The target is subunit E of an archaeal A-type ATP synthase. The site is a mostly helical surface, with hydrophobic side chains flanked by charged ones and a short strand alongside.

Target sequence: MSLDKIADEILGNASKEADKIVKDAENERSRILLEADQKIENMRKAEEKELQESIERMKRQEISSAELDAKKIVLNKRKDILNRTFEEMLAELSEMDANEKGGIYKKIVDQGSKVIPSPKVLCPIGEKNLLADVDGMGKLTETDMESGLILESKDGTVRLDFRFRTILEGIWDQDLKEISNILFE

The starting design was a 69-residue minibinder with two helices and a short C-terminal strand.

Starting sequence: MSSDDDFEELLERIKKKAKAARDRINDDGGFSDDDADAILKLLALWIKIRINMILDDGDFSEDFIRIIR

A model of the two together, with the target as the first chain:
Amino acid sequence: MSLDKIADEILGNASKEADKIVKDAENERSRILLEADQKIENMRKAEEKELQESIERMKRQEISSAELDAKKIVLNKRKDILNRTFEEMLAELSEMDANEKGGIYKKIVDQGSKVIPSPKVLCPIGEKNLLADVDGMGKLTETDMESGLILESKDGTVRLDFRFRTILEGIWDQDLKEISNILFE
Amino acid sequence: MSSDDDFEELLERIKKKAKAARDRINDDGGFSDDDADAILKLLALWIKIRINMILDDGDFSEDFIRIIR
Repeated sequence: MSLDKIADEILGNASKEADKIVKDAENERSRILLEADQKIENMRKAEEKELQESIERMKRQEISSAELDAKKIVLNKRKDILNRTFEEMLAELSEMDANEKGGIYKKIVDQGSKVIPSPKVLCPIGEKNLLADVDGMGKLTETDMESGLILESKDGTVRLDFRFRTILEGIWDQDLKEISNILFE
Repeated sequence: MSSDDDFEELLERIKKKAKAARDRINDDGGFSDDDADAILKLLALWIKIRINMILDDGDFSEDFIRIIR
């Protein structure tokens, strides 16, 4: 083995060792970059999942809020219908036929006479004849009033208000559940 | 049968007819002026019967008493 051959072998071995060091460094760099890419992708997937879940929660909250708003609109509409229905029913009572109204007036006088003996009776203008056959009254006077009767004691200290509005207000207070059932349920 | 029993039976029949009218409206998917008028007429009849019961009973007359003084 010549001296030149020994020197070439030493340089070749050093070059192979340097190449190995460089290749190992490149492999480690590639491994680190691949691991980083995988971590970034896992983070992206986790963020996407969390965003998707947040969107679904917001959609459920909007649907629930819209359902509550719809229920409020229905309840307000029912209240408005009840108020208008009261006035429509008062008009029906005021406009009922004379025979039916006269029958109710007789019952009012009969009941009122138990509280006020021989009461003064006030009726609407034009309705005096509906009471022509009714006993137990003191004085019958037509006056400008809503449909129904007002009964007064002779000395004016007691008054019974049997106007149809007053009676219907009582029915609304006592029977609102039944009225609502007929209208809405 | 007494007059009170007759009124209560009539009131029950009116409630049954009102329910049947509302069920027809819901099933047909529409609400007509005739359907509204029928329900309001049934309510008017209910109220007239209720007034007669109150006046016949007498126990409820104090709700309508207003004393001046």

All structures and outcomes here were computed, and none was confirmed by experiment. Each variant was built on the best design so far, called the parent, and swaps always refer to binder residues.

A18Y/R69L changed an alanine in the first helix that grazed target I182 and the terminal arginine, which lay against target T157. This binder was predicted to underperform the parent. Y18 reached target I182 and L183, hydrogen bonding to the latter's backbone, but binder I39, L43 and W46 lost contacts nearby. The ring may have crowded its neighbours, though R69L could also have contributed.

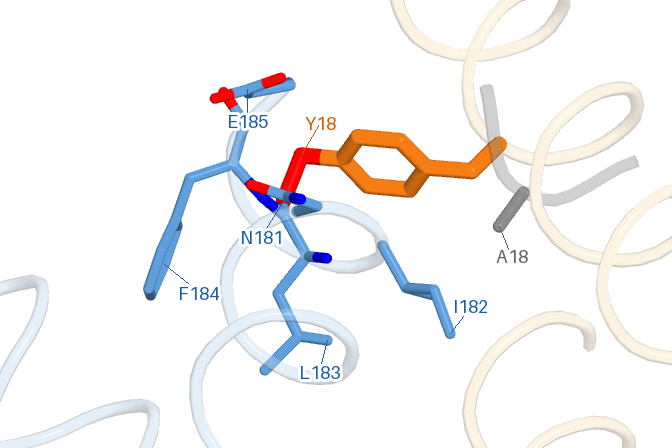
A18Y near target N181 to E185, with the old binder laid onto the new pose, the old side chain gray, the new one orange and target residues blue. The close-ups each come from a single predicted structure, whose polar contacts are dashed; a bond that most other predictions lack is treated as absent in the text.

F64D/I65Y altered the loop before the strand. F64 had a backbone hydrogen bond to target D161 and touched F162, T166 and I167, while I65 touched target L160. Predicted affinity was roughly maintained, and the parent stayed. D64 only brushed the target, whereas Y65 covered target L160 and F162, possibly making up for the lost phenylalanine.

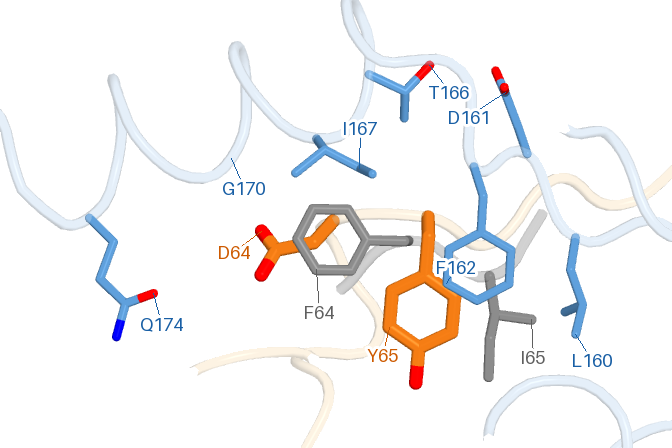
F64D/I65Y beside target L160, D161, F162, T166 and I167.

I47V/K48L fell in the second helix, where I47 nestled among target M89, L93 and L168 and K48 formed a salt bridge with target E100. Against the parent, it lost heavily on predicted affinity. No reliable complex emerged, so there were no new contacts to show whether trimming the isoleucine or removing the charge mattered more.

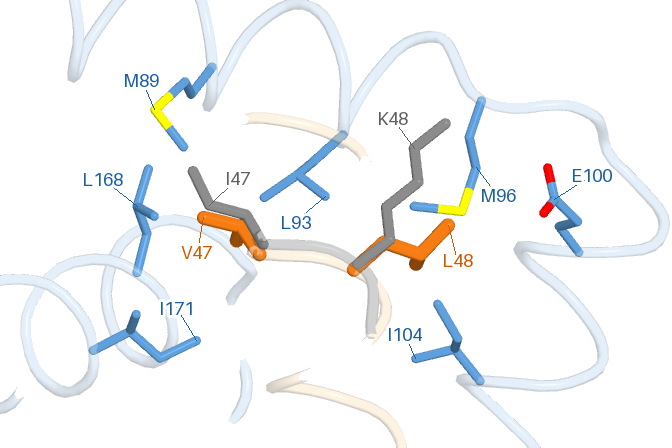
I47V/K48L with target M89, L93, E100 and L168.

R22M/R50Y replaced two arginines. R22 hydrogen bonded to the backbone of target N181 and E185, and R50 lay on target I171 while pairing with D175. The variant was modelled as a far weaker binder. Its placement was uncertain, but neither replacement is charged, so lost polar anchoring is a plausible cause.

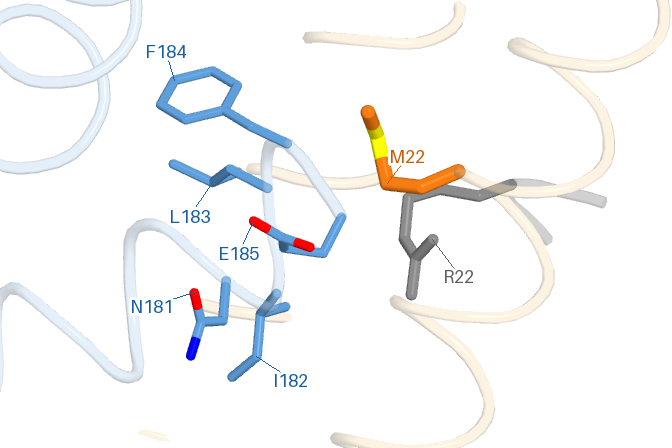
R22M beside the target's C-terminal residues, N181 to E185.

I51N/I68G changed an isoleucine surrounded by target L93, I104, I167 and I171, and another resting on target R159. The computed verdict was severe impairment, with no dependable binding geometry. A polar amide probably suits that greasy pocket poorly, and glycine may also have loosened the strand.

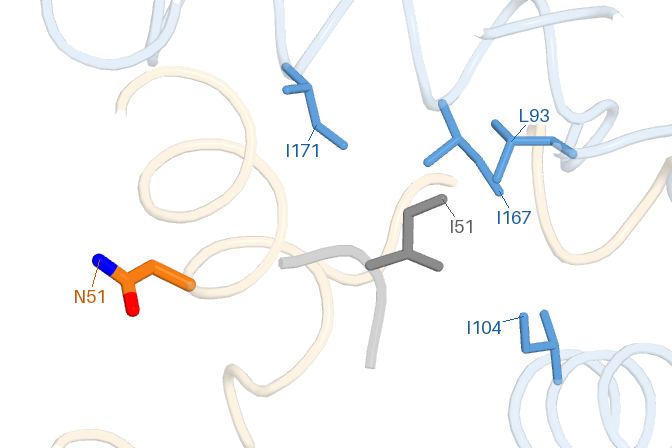
I51N among target L93, I104, I167 and I171, with the variant laid onto the parent's pose.

R22S/L43Y replaced the arginine at the target's C-terminus and a leucine touching target M89, I179, I182 and L183. This binder was predicted to fall far short of the parent and could not be placed reliably. Tyrosine might be too bulky there, or serine too short to reach the target's backbone.

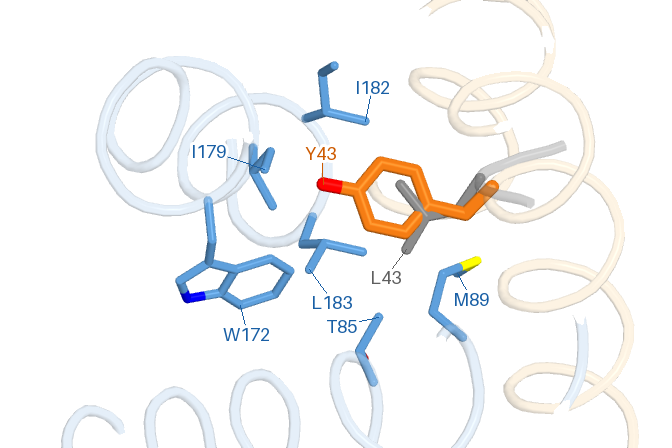
L43Y with target M89, I179, I182 and L183.

A18M/L55V enlarged the alanine near target I182 and shortened a leucine that touched target K107 and I108. Predicted affinity decreased. M18 settled against I182, but V55 no longer reached I108, and binder L43 and I51 lost target I182 and I171 respectively. The added contact apparently did not repay the looser fit along the second helix.

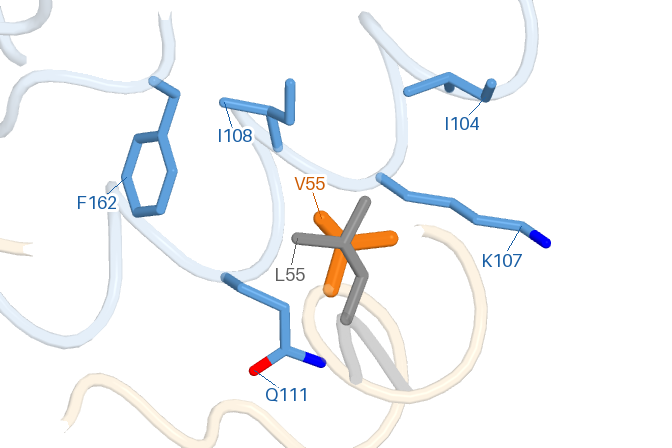
L55V beside target K107, I108 and Q111.

K48L/I51V removed the lysine paired with target E100 and trimmed the isoleucine in the pocket around target L93. It about tied with the parent on predicted affinity and was not kept. L48 touched target M96 and E100, and V51 held the pocket apart from I171. The salt bridge therefore looked dispensable, which suggests that I47V was the larger problem in I47V/K48L.

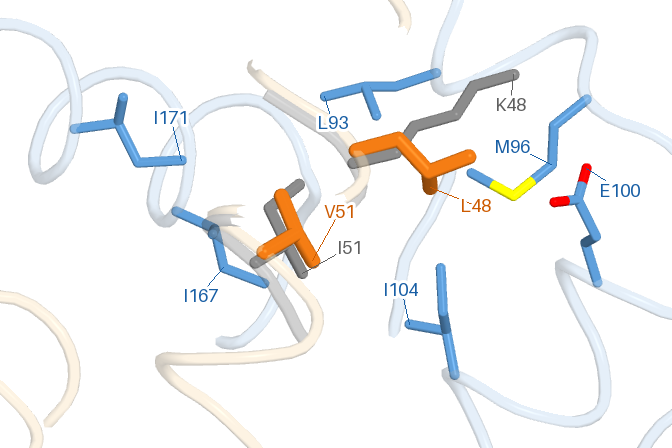
K48L/I51V with target L93, M96, E100, I104, I167 and I171.

R22S/K48N put short polar residues where long ones had reached the target's C-terminus and E100. It came out as much the weaker binder in the prediction, without a trustworthy pose. Since K48 had been replaceable, at least by leucine, suspicion falls on losing R22, although asparagine was not cleared.

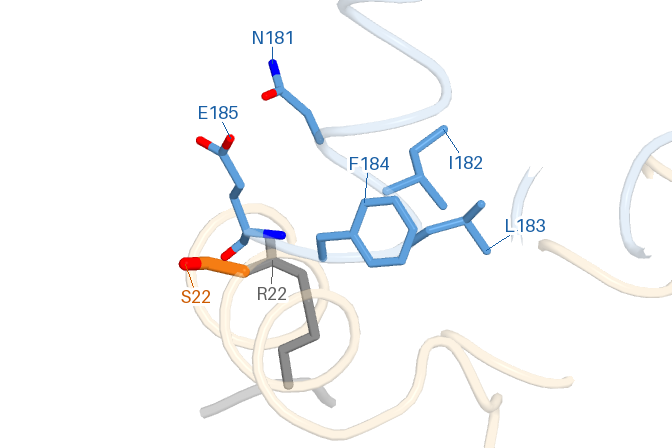
R22S near target N181 to E185, with the variant laid onto the parent's pose.

L11K/W46Y changed a first-helix leucine with no consistent target contact and a tryptophan lying against target E178 and I182. The predicted verdict was improvement, and this became the parent. K11 formed a salt bridge with E178 and touched I182, while Y46 hydrogen bonded to target D175 and touched I179. Both plausibly suit this acidic stretch better than the hydrophobic originals, but neither was tested alone.

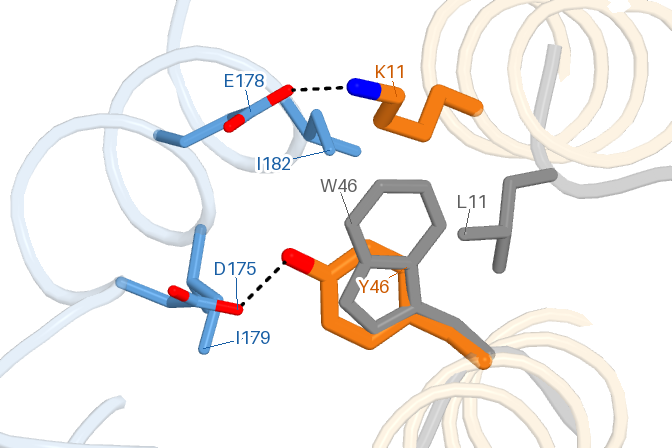
L11K/W46Y with target D175, E178, I179 and I182.

R50I/D63S replaced an arginine that now engaged target I171, Q174 and D175, and a loop aspartate skimming target G170. The binder was predicted to underperform its new parent. I50 kept only I171, S63 made no lasting contact, and binder Y46 lost its hydrogen bond to D175. Hydrophobic contact alone seemingly could not replace the arginine's charged tip.

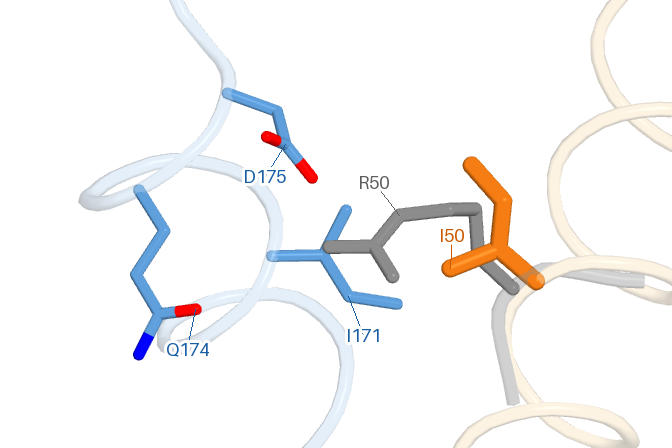
R50I beside target I171, Q174 and D175.

L55E/D63F changed the leucine on target K107 and I108, along with the aspartate near target G170. Predicted affinity dropped sharply, and no convincing complex formed. Glutamate might in principle pair with K107, but a charge beside I108 could be costly. The part played by F63 remained unknown.

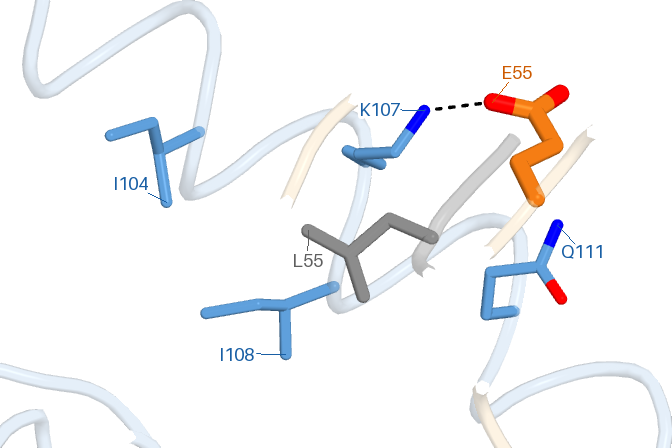
L55E with target I104, K107, I108 and Q111.

R22E/R50V reversed the charge beside target L183 to E185 and removed the arginine paired with target D175. Against the parent, it lost by a wide margin on computed affinity. E22 found a salt bridge with target R78 but gave up the C-terminal contacts, and V50 kept only target I171. The new ion pair apparently fell well short of what the arginines had supplied.

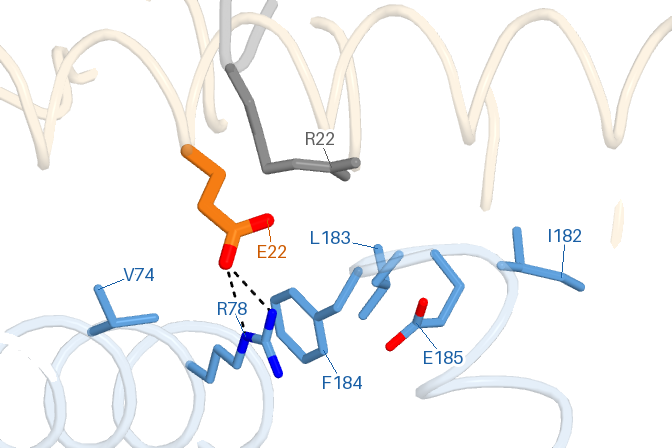
R22E with target R78 and I182 to E185.

Y46R/L55E replaced the tyrosine bonded to target D175 and the leucine against target K107 and I108. The variant was modelled as far weaker, with no well-defined position on the target. This repeated result with L55E hints that the position needs a hydrophobic residue, though each time another swap came with it.

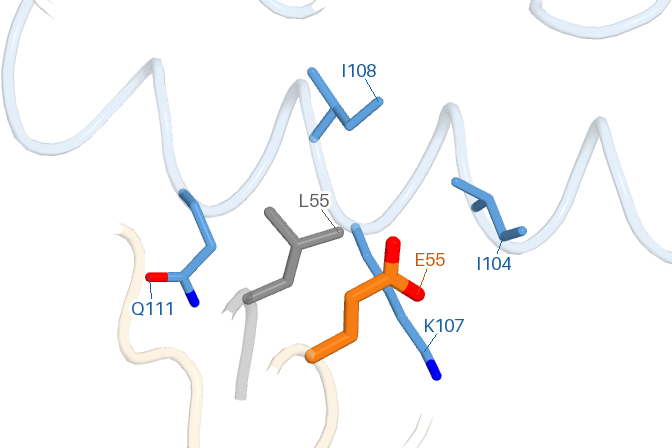
L55E beside target I104, K107, I108 and Q111.

F7R/L40F changed a phenylalanine with no regular target contact and a second-helix leucine touching target E88 and M89. The prediction was improved binding, and both swaps were carried forward. F40 spread across target R84, T85, E88 and M89, while R7 only grazed target E178. Binder D27 also gained a salt bridge to target K77, and binder F31 reached target I81. The ring's broader coverage is an appealing explanation, but R7 may have helped electrostatically.

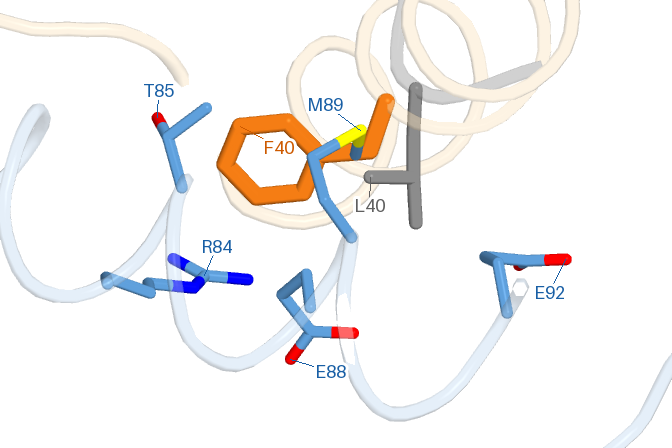
L40F with target R84, T85, E88, M89 and E92.

A44M/L55V enlarged an alanine facing target M89 and E92 and shortened the leucine at target K107 and I108. This binder was predicted to underperform the parent badly. M44 added target L93, but V55 lost the backbone hydrogen bond to target Q111, and the recent contacts with target K77 and I81 disappeared. Methionine may have wedged the helices apart, although L55V had also featured in an earlier loss.

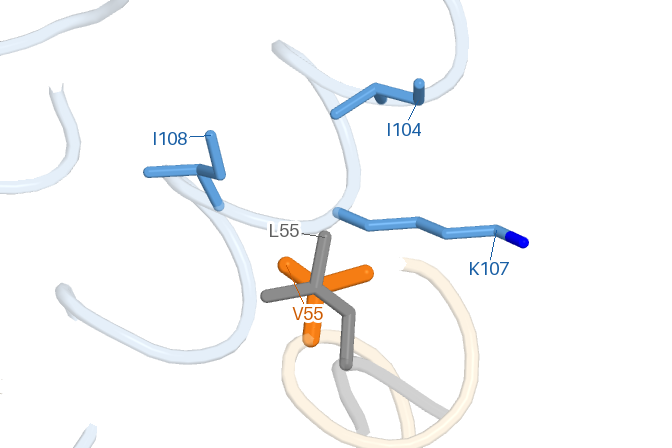
L55V beside target I104, K107 and I108.

N52Y/I65M replaced an asparagine hydrogen bonded to target K107 and a loop isoleucine on target L160 and F162. Modelled affinity decreased greatly. Y52 bonded to target E100 and touched I104 and K107, while M65 kept only L160. The binder shifted, and its K11, K15 and A18 lost their hold on target I182 and L183. Local gains seem to have cost the first helix its fit.

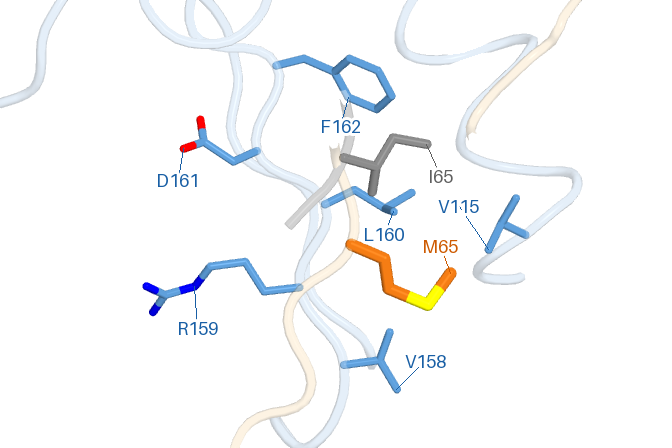
I65M near target V115 and V158 to F162.

G58Q/I68A changed a loop glycine just reaching target Q111 and the strand isoleucine lying on target R159. It won against the parent on predicted affinity and was kept. A68 made a backbone-to-backbone hydrogen bond with R159, while Q58 merely brushed target K114. Binder L55, D57 and D63 gained contacts with target F162, Q111 and Q174 respectively. The loop and strand probably settled more favourably, through either swap or both.

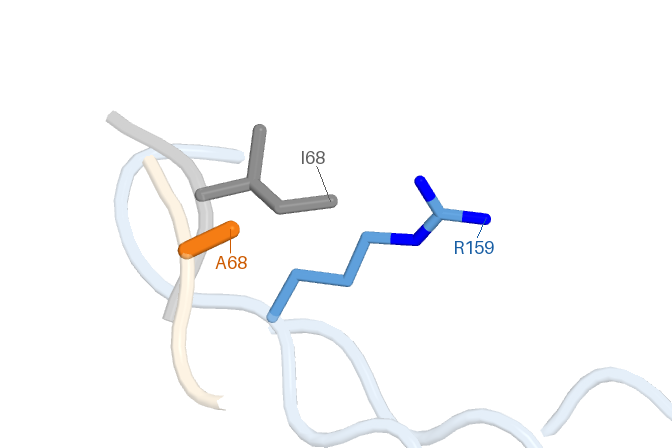
I68A beside target R159.

That variant was the best overall. It carried F7R/L11K/L40F/W46Y/G58Q/I68A and was predicted to bind far better than the start, with a confidently modelled interface.

Final sequence: MSSDDDREELKERIKKKAKAARDRINDDGGFSDDDADAIFKLLALYIKIRINMILDDQDFSEDFIRIAR

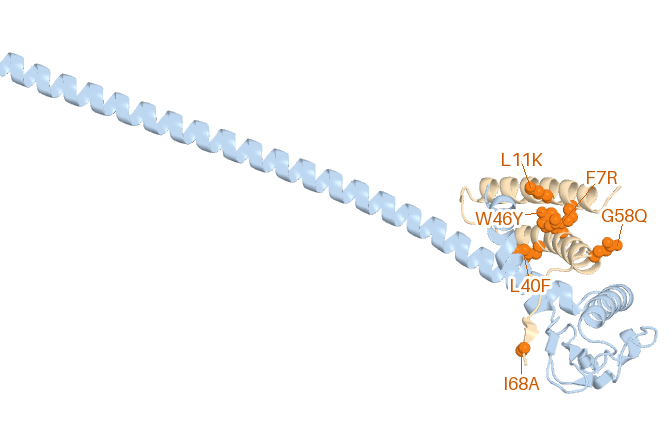
The final complex, with the target pale blue, the binder pale orange and side chains that differ from the start as orange spheres.

For this target, the predictions favor a hydrophobic second helix with polar anchors around it, though paired swaps make each assignment an inference. The core is binder F40, L43, A44, I47, I51 and L55, facing target M89, L93, I108, I167 and I171. That suggests an aromatic at 40, a small residue at 44 and full-sized aliphatics at 43, 47 and 55, with some latitude at 48 and 51. Around the core, the predictions favor binder R22 at the target's C-terminal backbone, R50 against target D175, K11 and Y46 near target E178, and a strand that pairs with the backbone of target R159 and D161, where alanine suffices at binder position 68.

They argue against replacing R22 or R50, putting polar or charged residues at 51 or 55, and adding bulk at 18, 43, 44 or 52. Larger side chains often made new contacts while others vanished elsewhere, so a swap is best judged across the whole interface.